Editing a nanobody against a RidA family protein

The target, a RidA family protein from Actinomycetes: MTVRPIDNGNGLGSYTPAIVADGPFVFVSGQGSIVNGAYQPGSVYDETLLALGHVAELLEQAGSHPGLVLHCRVFLQDIADFIDFDRAYAKFFPEPRPARTTVQAAALPLGVRVEIDCTAAVRARGH

The starting nanobody, numbered sequentially: EVQLVESGGGVVQPGGSLRLSCVASRITVSSRMMAWYRQTPGNQRDWLATILRSGITLYADSVKGRFTVSRDNAKNTVYLQMNSLRPEDTALYYCRDMSNSYWGQGTLVTVSS

The structures and binding effects below, however plausible, are computed rather than measured.

Does the S54->R, S99->T mutant bind the target more tightly than the starting design, our first incumbent?

Prediction: No, far less tightly. Binder S54 in CDR2 grazes target E60, and S99 in CDR3 rests against target V35. The mutant has no reliable placement, and neither edit can be blamed separately.

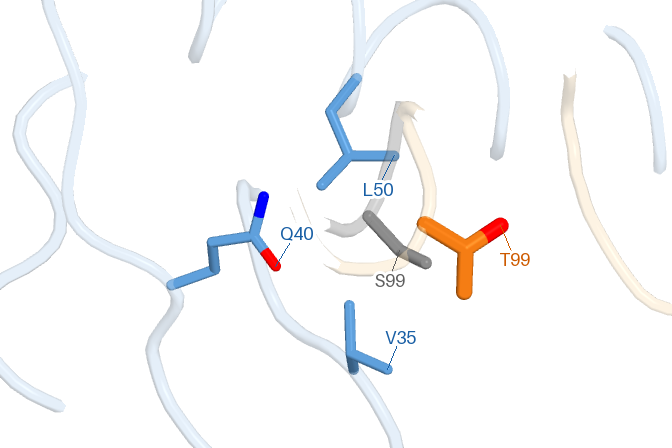
S99->T overlaid on the incumbent's pose near target V35, Q40 and L50, with the old side chain gray, the new orange and target residues blue. Only one of the repeated predictions is pictured each time, with dashes for its possible hydrogen bonds; the text goes by what most predictions agree on, which may be fewer bonds.

Do R53->S and L58->I together weaken or strengthen the binder's grip?

Prediction: They weaken it greatly. In CDR2, R53 makes a salt bridge and a backbone hydrogen bond with target E57, while L58 lies against target P66 and F92. Serine drops the charge and isoleucine moves the side-chain branch; either could matter.

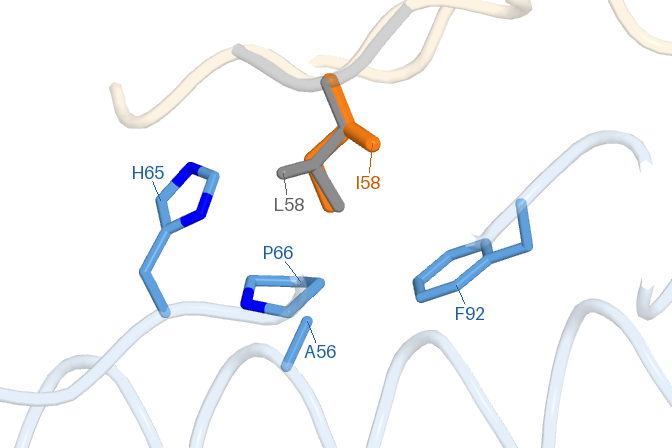
L58->I overlaid on the incumbent's pose near target A56, H65, P66 and F92.

Does the L52->N mutant bind more tightly than the incumbent?

Prediction: No; binding is much weaker. The binder's L52, in CDR2, covers helical target residues A56 and E57. Polar asparagine probably replaces that nonpolar contact poorly, and no convincing complex emerges.

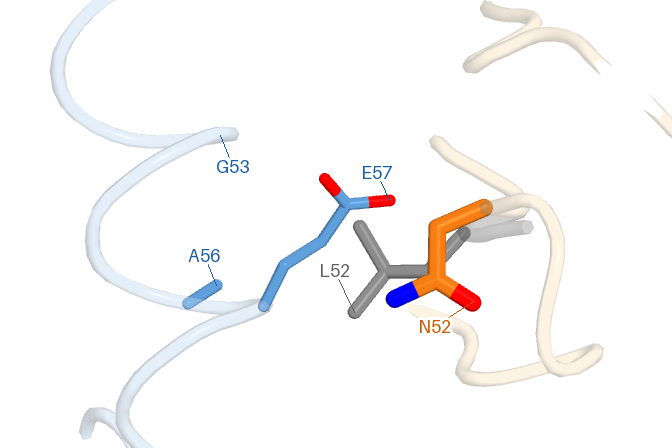
L52->N overlaid on the incumbent's pose near target G53, A56 and E57.

Does M98->D give a tighter hold on the target?

Prediction: No, a far looser one. M98 in CDR3 nestles against target L49 and L50 and makes a backbone hydrogen bond with target Q40. Burying a charged aspartate beside those leucines is likely costly.

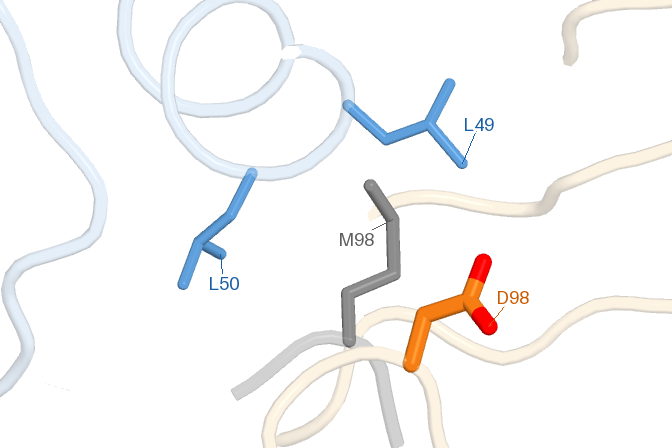
M98->D near target L49 and L50.

Does S54->W weaken or strengthen the grip?

Prediction: It weakens it sharply. Where serine only brushes target E60, tryptophan leaves the binding mode uncertain. A rigid, largely nonpolar ring may suit this polar stretch of helix badly.

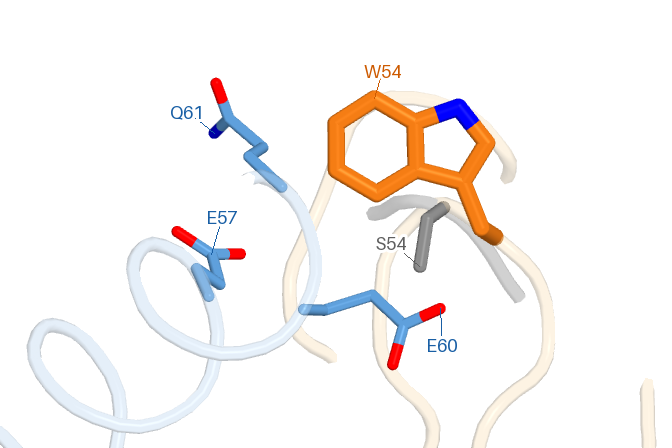
S54->W near target E57, E60 and Q61.

Is the L52->Y mutant a tighter binder than the incumbent?

Prediction: No, it is far weaker. Tyrosine may be too bulky for the space leucine fills against target A56 and E57. Taken with the asparagine result, this suggests that both size and nonpolar character matter.

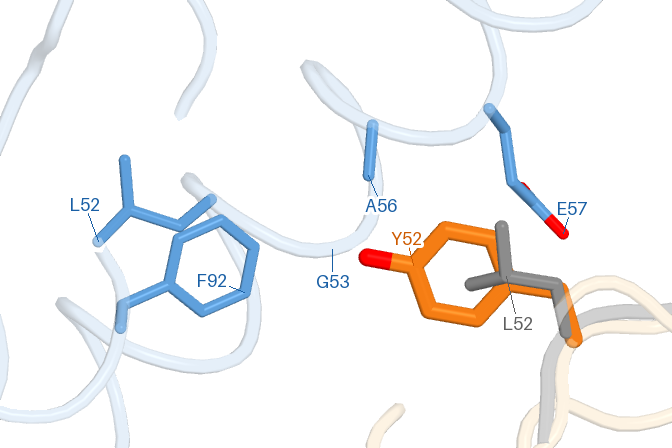
Binder L52->Y overlaid on the incumbent's pose near target G53, A56, E57 and F92.

Does the R96->D, M98->V mutant bind more tightly?

Prediction: No, much less tightly. R96 in CDR3 forms a salt bridge with the target's D46, which aspartate would presumably repel. Valine also has less reach than methionine toward target L49 and L50. Their separate costs are unknown.

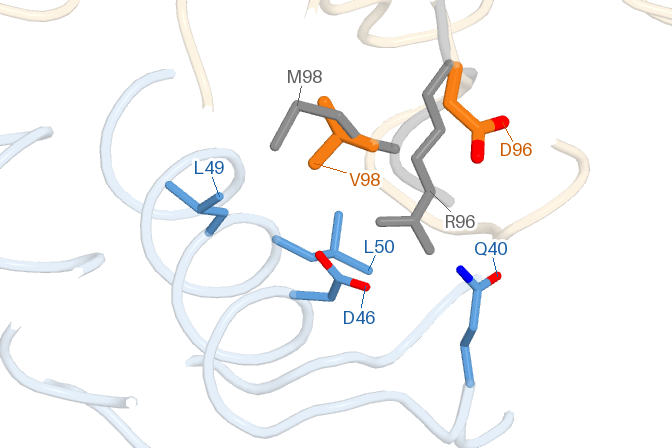
R96->D and M98->V overlaid on the incumbent's pose near target Q40, D46, L49 and L50.

Does S101->T loosen or tighten the grip?

Prediction: It tightens it. S101 in CDR3 only skims Q40 and P41 in a target loop, whereas threonine settles against Q40. The added methyl group plausibly fills a small gap while keeping the hydroxyl. This mutant becomes the incumbent.

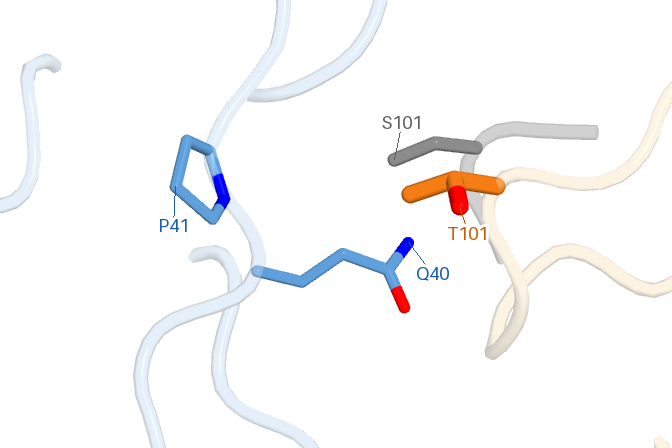
S101->T near target Q40 and P41.

Does the Y59->N mutant bind more tightly than the incumbent?

Prediction: No, binding is essentially unchanged. Tyrosine and asparagine at this CDR2 position both make only glancing contact with target K91, so the ring seems to contribute little. The incumbent keeps Y59.

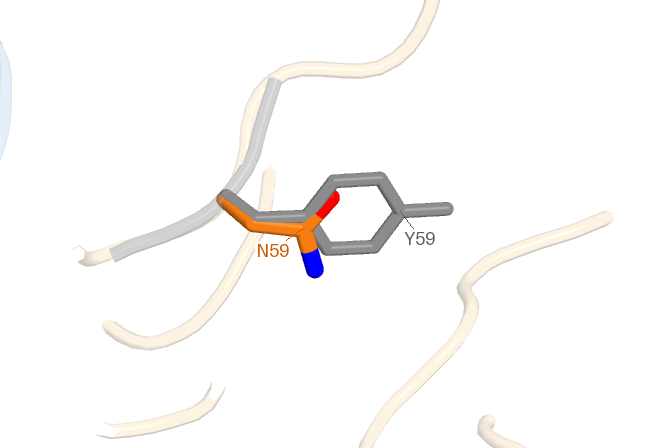
Y59->N, with no target residue close enough to draw.

Does I56->E make the binder hold the target more tightly?

Prediction: No, far less tightly. I56 in CDR2 leans on target E60. Glutamate would trade that nonpolar contact for like charges side by side, a likely reason the mutant finds no dependable fit.

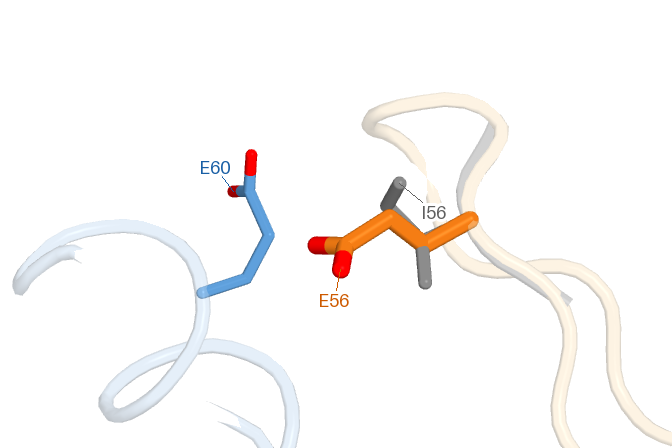
I56->E overlaid on the incumbent's pose near target E60.

Is the grip weakened or strengthened by R53->H?

Prediction: It is greatly weakened. Arginine lies along target E57, with a salt bridge and a backbone hydrogen bond to it. Histidine is shorter and mostly neutral, so it probably cannot sustain the charge pairing, which the earlier serine also lacks.

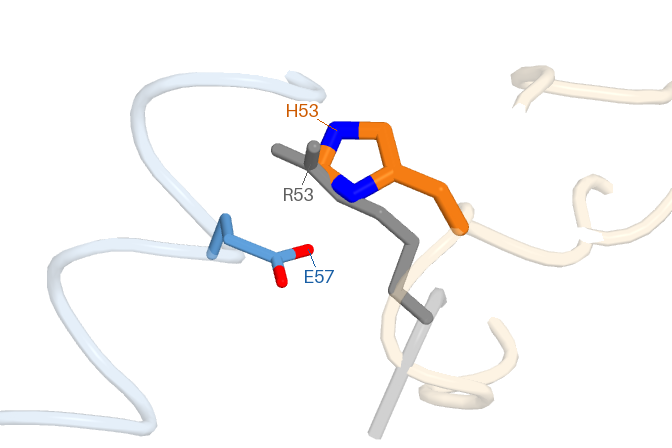
R53->H near target E57.

Does the S54->R, I56->L mutant bind more tightly than the incumbent?

Prediction: Yes, it binds more tightly. Where serine hardly meets target E60, R54 lies against E60 and Q61 and hydrogen-bonds to Q61. L56 keeps isoleucine's contact with E60, adds a backbone hydrogen bond to it, and reaches target H65.

The gain belongs to the pair, and both edits are carried forward. Since R54 is accommodated here, suspicion for the first mutant's loss shifts toward S99->T, though arginine might instead need L56 beside it.

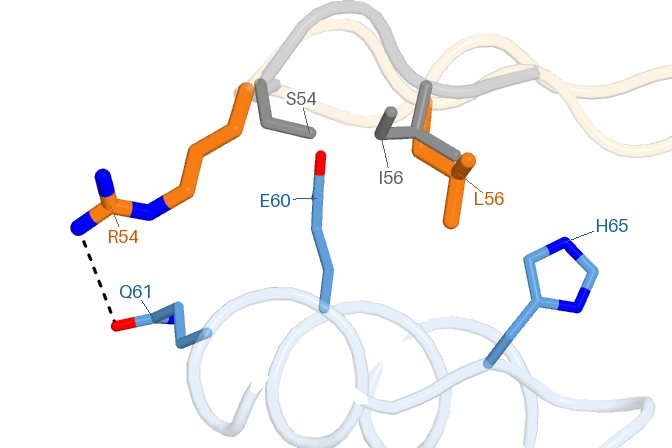
S54->R and I56->L near target E60, Q61 and H65.

Does the R54->I mutant bind the target more tightly than this incumbent does?

Prediction: No, far less tightly. Isoleucine cannot reproduce arginine's side-chain hydrogen bond to target Q61. Yet serine is tolerated in earlier designs without that bond, so the trouble may also be a hydrophobic group in polar surroundings, as with tryptophan.

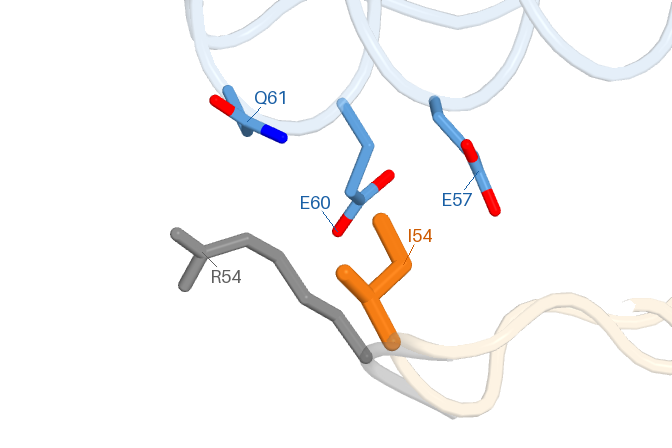
R54->I near target E57, E60 and Q61.

Does Y59->E weaken or strengthen the grip?

Prediction: Neither; it is about the same. Glutamate might seem a natural partner for target K91, which tyrosine grazes, but it makes no lasting target contact. Binder A60 comes to rest on K91 instead. The edit is not kept.

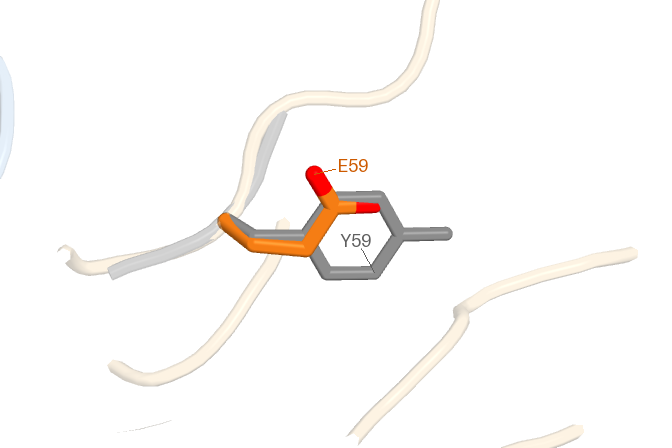
Y59->E, with no target residue near enough to show.

Does the T101->S mutant bind more tightly than the incumbent?

Prediction: No; binding is weaker. Threonine's snug contact with target Q40 fades to a light touch. This reversal supports the idea that the methyl group helps, and T101 stays.

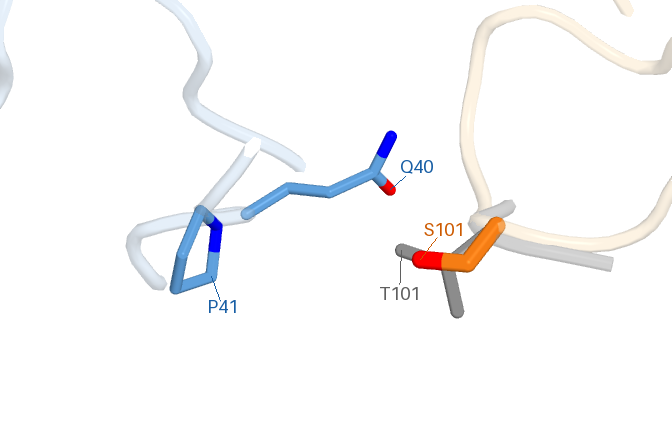
T101->S near target Q40 and P41.

Does G55->D give a tighter hold on the target?

Prediction: No, a much looser one. G55 in CDR2 scarcely reaches target E60, so lost contact does not explain the result. Aspartate may be repelled by the acidic helix, or the loop may need glycine's backbone freedom.

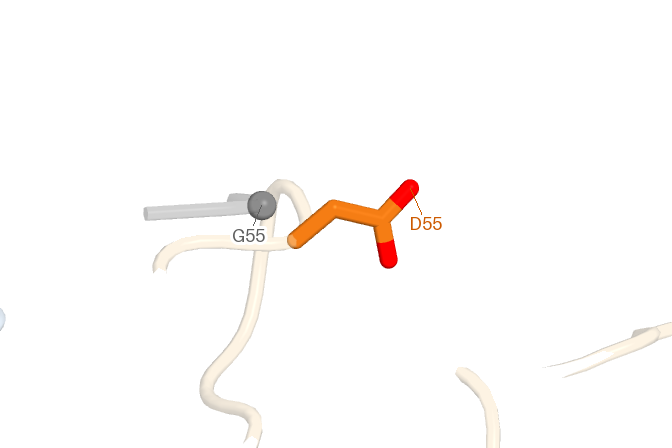
G55->D, with no target residue within drawing range.

Do S99->F and N100->Y together loosen or tighten the grip?

Prediction: They loosen it greatly. In CDR3, S99 sits against target V35 and N100 makes a backbone hydrogen bond with target Q40. The aromatic rings may crowd these target loop residues, but neither edit is tested alone.

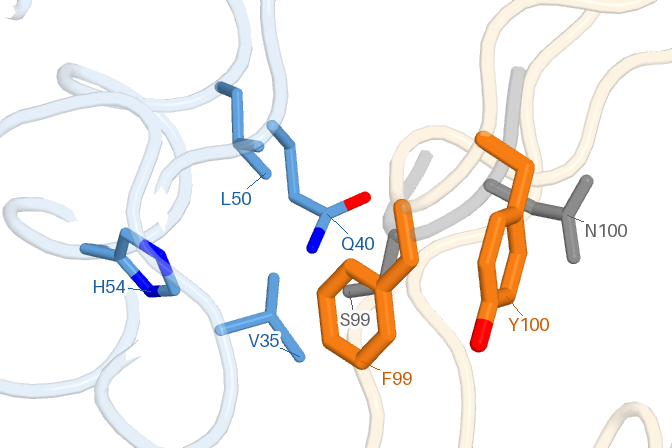
S99->F and N100->Y near target V35, Q40, L50 and H54.

Does the L52->V, R54->Y mutant bind more tightly than the incumbent?

Prediction: No; binding is far weaker, with no trustworthy placement. Valine may fall short of leucine's contact with target A56 and E57, while tyrosine replaces the flexible, charged partner of target E60 and Q61 with a stiff ring. Either could be responsible.

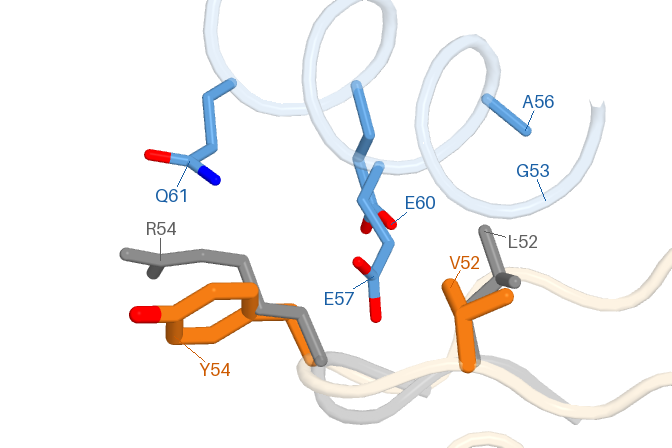
L52->V and R54->Y near target G53, A56, E57, E60 and Q61.

The best design overall carries S54->R, I56->L and S101->T. It is predicted to bind far better than the starting nanobody, with a confidently modelled interface.

Its sequence: EVQLVESGGGVVQPGGSLRLSCVASRITVSSRMMAWYRQTPGNQRDWLATILRRGLTLYADSVKGRFTVSRDNAKNTVYLQMNSLRPEDTALYYCRDMSNTYWGQGTLVTVSS

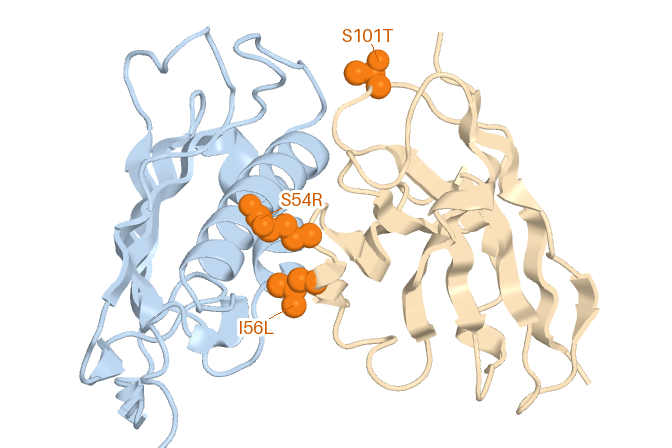
The final complex, with the target pale blue, the binder pale orange and side chains that differ from the start as orange spheres.

For this mostly helical site, the predictions favor a CDR2 that offers positive charge and well-fitted nonpolar side chains. That means arginine at binder position 53 for target E57, leucine at 52 against target A56 and E57, and R54 together with L56 along target E60, Q61 and H65. Glycine is preferred to aspartate at 55, while position 59 is indifferent to the changes tried.

In CDR3 they favor methionine at 98 against target L49 and L50, and threonine at 101 against target Q40. Binder R96, S99, N100 and L58 are changed only in paired edits, so the case for keeping each is less certain.

Other contacts persist untested. Binder M33 meets target G53 and E57. In the framework, Y37 touches target L49, W47 lies against target Y45, L49, K91 and F92, Q44 hydrogen-bonds to target R87, and the binder's D46 forms salt bridges with target R87 and K91.

The predictions argue against acidic residues at binder positions 55, 56 and 98, polar or bulky replacements at 52, hydrophobic side chains at 54, and giving up the positive charge at 53.